# Side-chain edits in a minibinder against glycine cleavage system H protein

The target was the glycine cleavage system H protein from Sporomusa, a lipoyl-bearing carrier of reaction intermediates.

Target sequence: MNSSTWSFPEELLYDTHYQWIKKAGNKVLFGLTPYGLEITGDVLYLSLPSIGTVVDGGGTCGSLEAGKWVGRVYAPVSGKVTNVNEAVLCSPALISRSPYICWFAEIEISQPEELVDLMSAADLRTWLTKDMKANA

Starting minibinder, 70 residues: NSVSPEEFERRLGIVRRMMKEVADEILPDAPVEEVERFYNEAMAVFRASPGLPFAEMRRRMRRFLREIAQ

Structure prediction before any mutation:
Amino acid sequence: MNSSTWSFPEELLYDTHYQWIKKAGNKVLFGLTPYGLEITGDVLYLSLPSIGTVVDGGGTCGSLEAGKWVGRVYAPVSGKVTNVNEAVLCSPALISRSPYICWFAEIEISQPEELVDLMSAADLRTWLTKDMKANA
Amino acid sequence: NSVSPEEFERRLGIVRRMMKEVADEILPDAPVEEVERFYNEAMAVFRASPGLPFAEMRRRMRRFLREIAQ
């Protein structure tokens, strides 16, 4: 498996929980990366917070199930959940078709300084290369 | 539009199943962007009128899908 076969949009940010983050004004959208999907497999069930939920950056805000694997969904930044993706909730299989379109939730940012802790695409490629070599 | 919190949650579960049924019937291989647009707009209708009869909700969902195909 070669990390150079994955595309990582340069306009996005990434975390160490295999999530991508898109900033839009004072809000972010986030979802699961293709690398994350390789680890979890196809997502069978997704649990996301209710609109209005206050979340802490780096904290658990939901869960996903893929066969025998149960993973967590992590809030990339602190804030308030302002929207959830009904398509992804209702049809988690869509995530495998277009992971960068299948956002999970929208968060209105309360601590914008937390964005500096997220990785660029270049940082992510370096991080993944080390991870893949360790597990090859 | 004024339904109890309990009735809202019950109807939300039914509407989510209805959205999936309609989408699977009409958009089985549609681009993810179109499927997402359908779900988001259908949910917006439900949130604006949560007491709307389910038959009317389903009819609006099917009509909206025809507009997306335009």

The site comprised helical target residues, including Glu86, Ala87, Cys90 and Arg97, and nearby loop residues such as Asn85, Ser91 and Ser98. The starting binder met it mainly through helix 2, with contributions from helix 1 and a loop. All structures and outcomes described here were computed, and none came from measurement. Each variant was made from the best design so far, called the incumbent, and compared with it.

1. The Met43 to Ala variant showed greatly improved predicted binding and became the incumbent. Both side chains, on helix 2, rested against target Glu86. With alanine, binder Asn40 settled against target Asn85 and hydrogen-bonded to it and to the Glu86 backbone, while binder Glu36 and Tyr39 lost their hydrogen bonds to target Asn85 and Ser91, respectively. The smaller side chain probably let the helix seat more favorably.

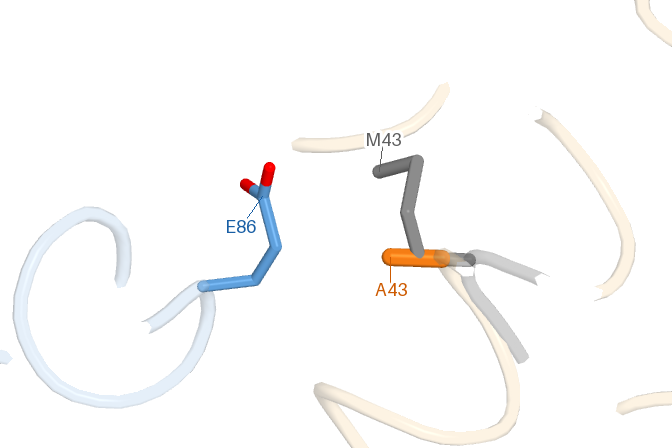
Met43 to Ala is shown with the old side chain in gray, the new one in orange and target Glu86 in blue. Dashes in these pictures mark polar contacts in a single prediction; a bond that most other predictions lack is treated as absent in the text.

2. Ala30 to Gln produced looser predicted binding than the incumbent and was set aside. This loop residue hydrogen-bonded to target Arg97 through the backbone in either form, so the longer side chain added no contact. Binder Asn40 no longer lay against target Asn85, which may reflect a shift in the neighboring helix.

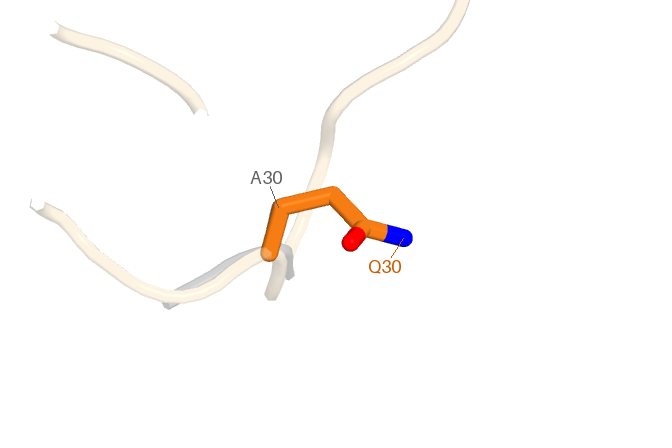
Ala30 to Gln is shown with no target residue near enough to draw.

3. Carrying Tyr39 to His, the binder was predicted to attach far less firmly, and the edit was dropped. From helix 2, tyrosine had covered target Glu86, Ala87 and Cys90. The variant could not be placed reliably on the target, but a smaller, more polar ring would plausibly cover this patch less well.

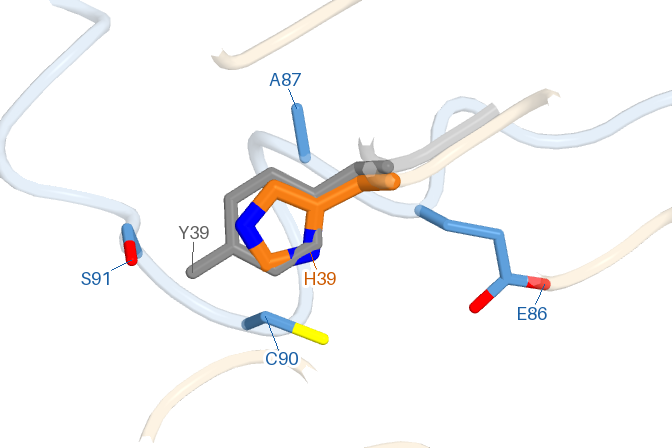
Tyr39 to His is shown with target Glu86, Ala87, Cys90 and Ser91.

4. The Glu36 to Leu variant showed essentially unchanged predicted binding and was not kept. Glutamate, on helix 2, had touched target Ala87 and hydrogen-bonded to Trp103. Leucine kept the Ala87 contact and reached target Ile101 and Cys102, while binder Lys20 met target Cys90. However, binder Asn40 lost its packing against target Asn85 and its bond to the Glu86 backbone. The gains and losses appeared to cancel.

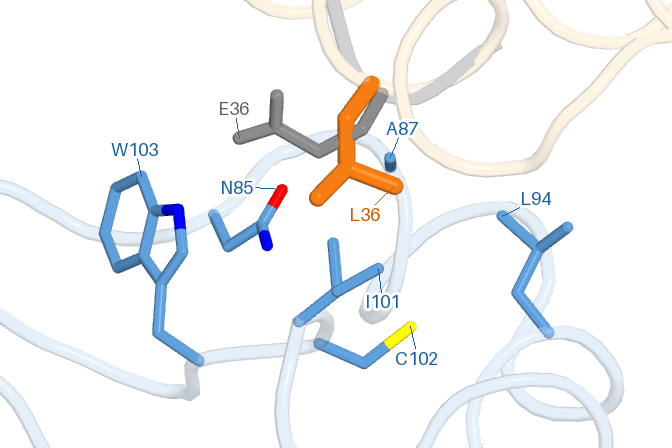
Glu36 to Leu is shown among target residues including Ala87, Ile101, Cys102 and Trp103.

5. Glu9 to Thr produced roughly equivalent computed binding, so the incumbent stood. This helix 1 glutamate had only grazed target Ser50, and threonine made no lasting contact, suggesting that the position contributed little.

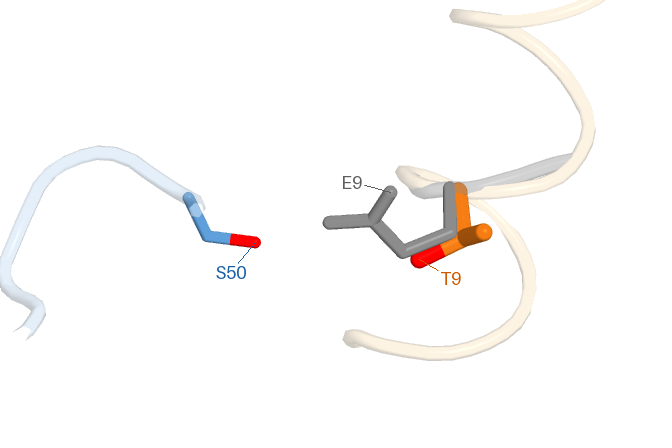
Glu9 to Thr is shown beside target Ser50.

6. With Glu36 changed to Lys, the binder was expected to attach much less firmly, and glutamate stayed. No dependable model of the complex emerged to show what replaced the contacts with target Ala87 and Trp103. Since leucine had been tolerated, the likely difficulty was placing a long, positively charged side chain against a largely nonpolar patch.

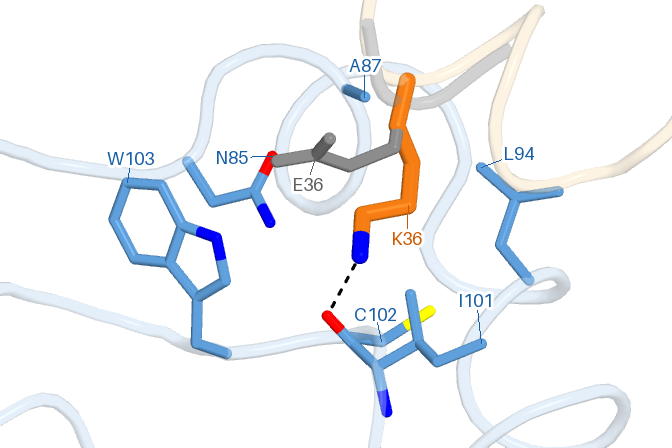
Glu36 to Lys is shown among target residues including Asn85, Ala87, Ile101 and Trp103.

7. The Ala43 to Leu variant showed sharply reduced predicted binding and was discarded. Alanine had fitted against target Glu86, whereas the leucine variant's placement was uncertain. Together with the methionine result, this suggested that the position had little room for bulk.

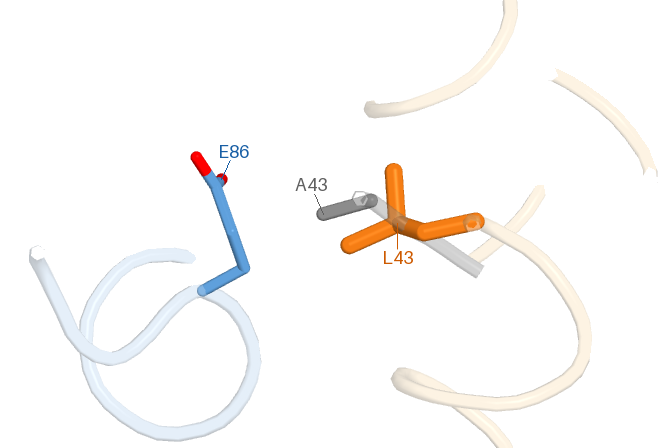
Ala43 to Leu is shown beside target Glu86.

8. Glu36 to Val produced tighter predicted binding, and this variant became the incumbent. Valine gave up the hydrogen bond to target Trp103 but stayed against Ala87, and binder Met19 gained contact with target Glu86. Unlike leucine, it left the interactions of binder Asn40 intact. A compact nonpolar group apparently suited the patch without disturbing its polar neighbors.

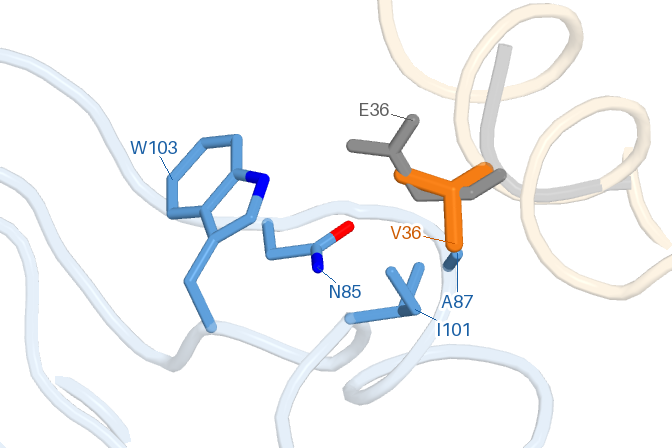
Glu36 to Val is shown with target Asn85, Ala87, Ile101 and Trp103.

9. Carrying Leu65 to Ala, the binder was predicted to attach more firmly, and the edit joined the incumbent. Neither residue at this helix 3 position made sustained contact with the target, so the contacts did not explain the gain.

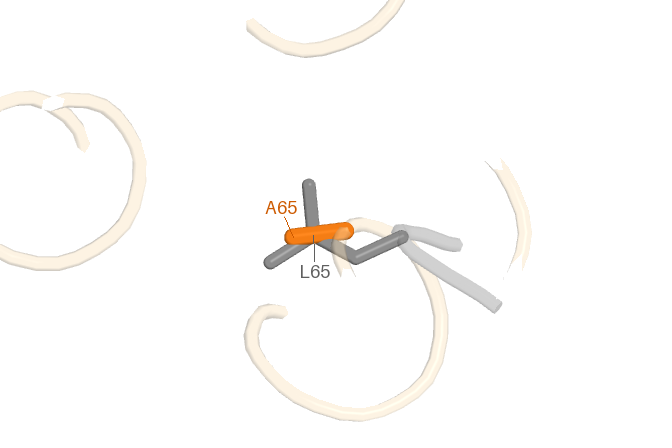
Leu65 to Ala is shown with no target residue close enough to appear.

10. The Glu33 to Arg variant showed about the same predicted binding and was not adopted. Both helix 2 side chains leaned on target Ile101. Their indifference to charge reversal suggested a contact made through the hydrocarbon stem that both possess.

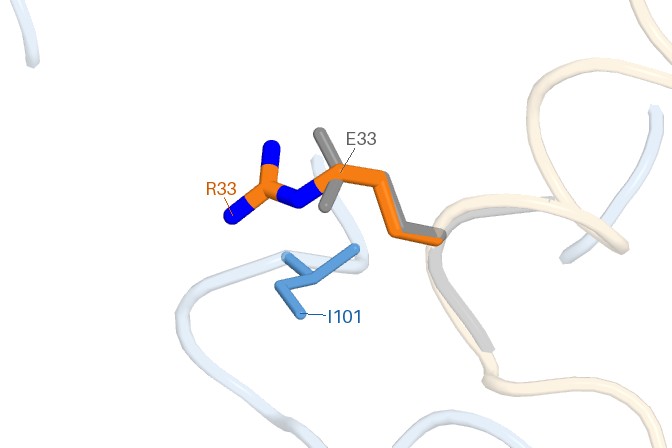
Glu33 to Arg is shown beside target Ile101.

11. Val45 to Glu produced computed binding comparable to that of the incumbent, which was retained. Although on helix 2, neither residue engaged the target steadily, and the added charge presumably lay clear of the interface.

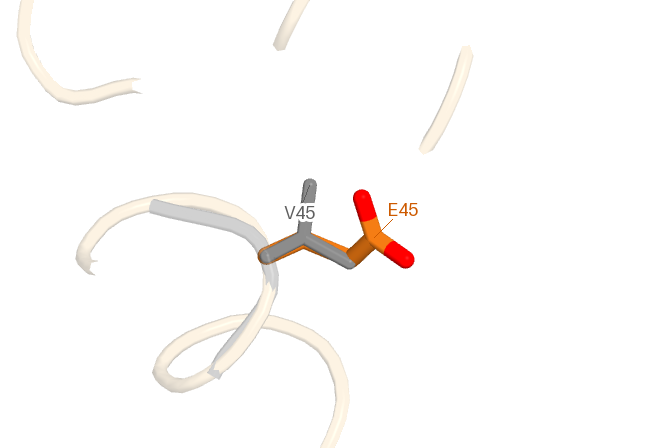
Val45 to Glu is shown without target residues, none being nearby.

12. With Ala43 to Leu, now made alongside Val36 and Ala65, the binder was predicted to attach far less firmly, and alanine stayed. Leucine still touched target Glu86, but binder Arg47 lost its salt bridge to that residue and its contact with target Ile51. Binder Asn40 also ceased to pack against target Asn85. The extra bulk probably wedged the adjacent helical turns away from their partners.

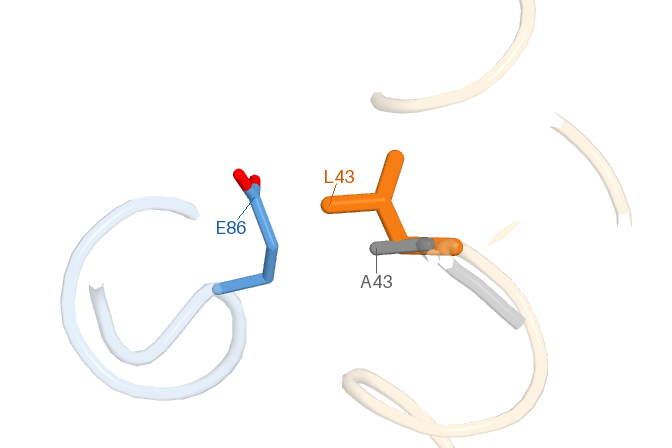
Ala43 to Leu is shown next to target Glu86.

13. The Val32 to Gln variant showed reduced predicted binding and was set aside. Valine, early in helix 2, had nestled against target Arg97 and Ser98. Glutamine instead lay against target Leu94 and Ser98, hydrogen-bonding to the Leu94 backbone and to Ser98. These bonds may not have repaid the lost Arg97 contact and the cost of stripping water from an amide.

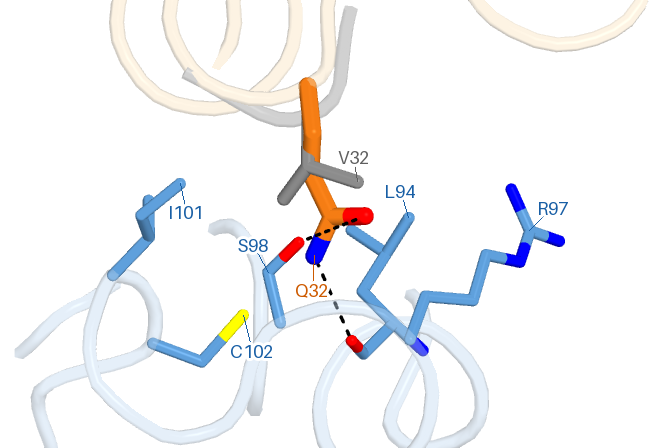
Val32 to Gln is shown among target residues including Leu94, Arg97 and Ser98.

14. Tyr39 to Ile produced looser modelled binding than the incumbent and was not kept. Isoleucine held on to target Glu86 and Ala87 but missed Cys90. Elsewhere, binder Val32 gained contact with target Leu94, and binder Glu33 parted from target Ile101. As with histidine, the result suggested a need for the reach of tyrosine's broad ring.

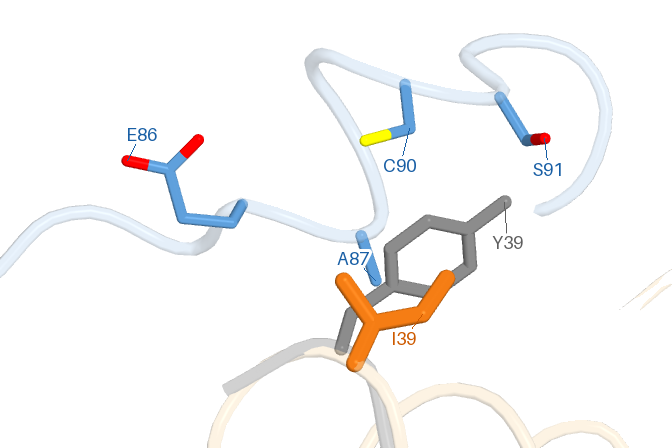
Tyr39 to Ile is shown with target Glu86, Ala87, Cys90 and Ser91.

15. Carrying Asn40 to His, the binder was expected to attach less firmly, so the incumbent stood. The helix 2 asparagine had packed against target Asn85 and hydrogen-bonded to it and to the Glu86 backbone, whereas histidine merely brushed target Asn83. Binder Ala43 also lost touch with target Glu86. New contacts from binder Arg16 and Val32, to target Glu86 and Ile101 respectively, apparently could not replace the well-placed amide.

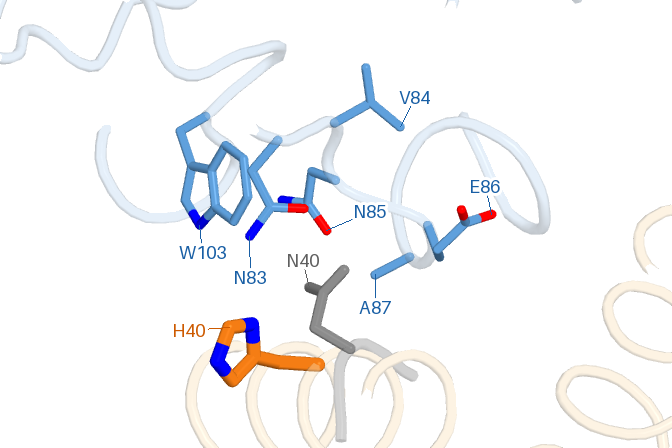
Asn40 to His is shown among target residues including Asn83, Asn85 and Glu86.

16. The Arg47 to Asn variant showed weaker predicted binding and was dropped. From helix 2, arginine had lain against target Ile51 and formed a salt bridge with target Glu86. Asparagine made no persistent contact, probably because it lacked both the length and the charge.

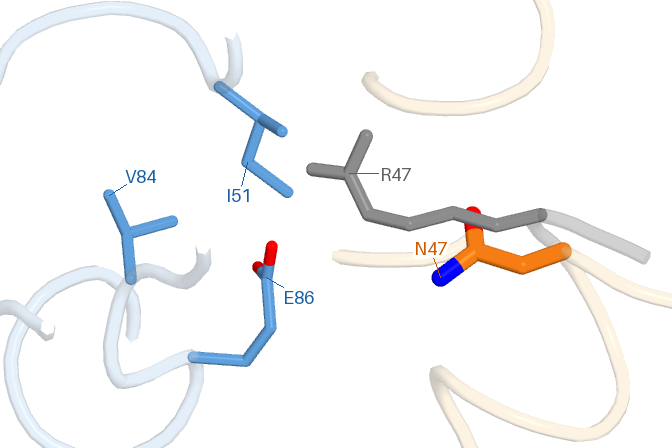
Arg47 to Asn is shown with target Ile51, Val84 and Glu86.

17. Arg16 to Met produced much looser predicted binding than the incumbent and was discarded. Methionine, on helix 1, preserved the contact with target Cys90 and added Leu89, but could not form arginine's salt bridge to target Glu86. Binder Val32 replaced Glu33 against target Ile101, and binder Asn40 lost its packing with target Asn85. The missing charge pair was the likeliest cause.

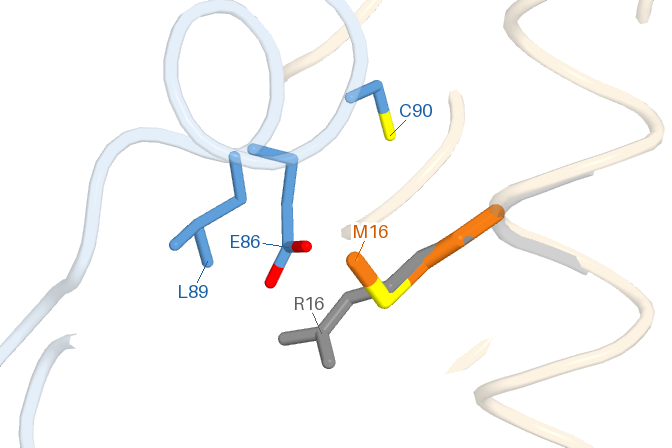
Arg16 to Met is shown with target Glu86, Leu89 and Cys90.

The best design overall combined Met43 to Ala, Glu36 to Val and Leu65 to Ala. Its predicted binding was far better than that of the starting design, and its interface was modelled with confidence.

Final sequence: NSVSPEEFERRLGIVRRMMKEVADEILPDAPVEEVVRFYNEAAAVFRASPGLPFAEMRRRMRRFAREIAQ

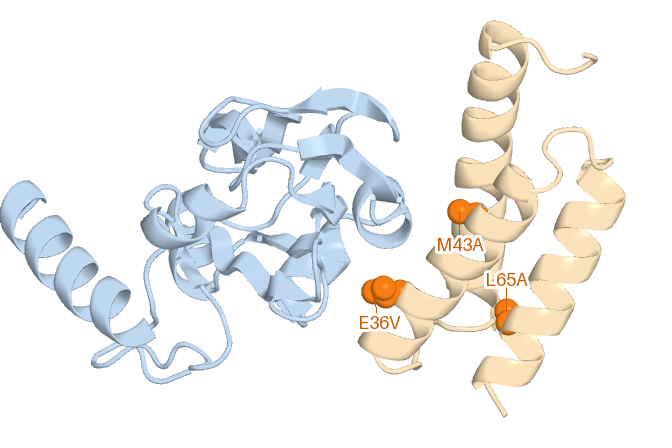
The final complex is shown with the target in pale blue, the binder in pale orange and side chains that differ from the start as orange spheres.

The predictions favored a binder organized around target Glu86. Long, positive side chains at binder positions 16 and 47 supplied salt bridges to it, while the amide of binder Asn40 bonded to its backbone and to target Asn85. Binder Tyr39 provided a broad aromatic surface extending to target Cys90. Around these, the predictions favored compact nonpolar binder residues: Ala43 against target Glu86, Val36 against target Ala87, and Val32 against target Arg97 and Ser98. Alanine was also preferred at binder positions 30 and 65, for less evident reasons.

The binder edits to avoid, by these predictions, were bulk at position 43, lysine at 36, glutamine at 32, a smaller side chain at 39, histidine in place of the amide at 40, and loss of the positive charge at 16 or 47.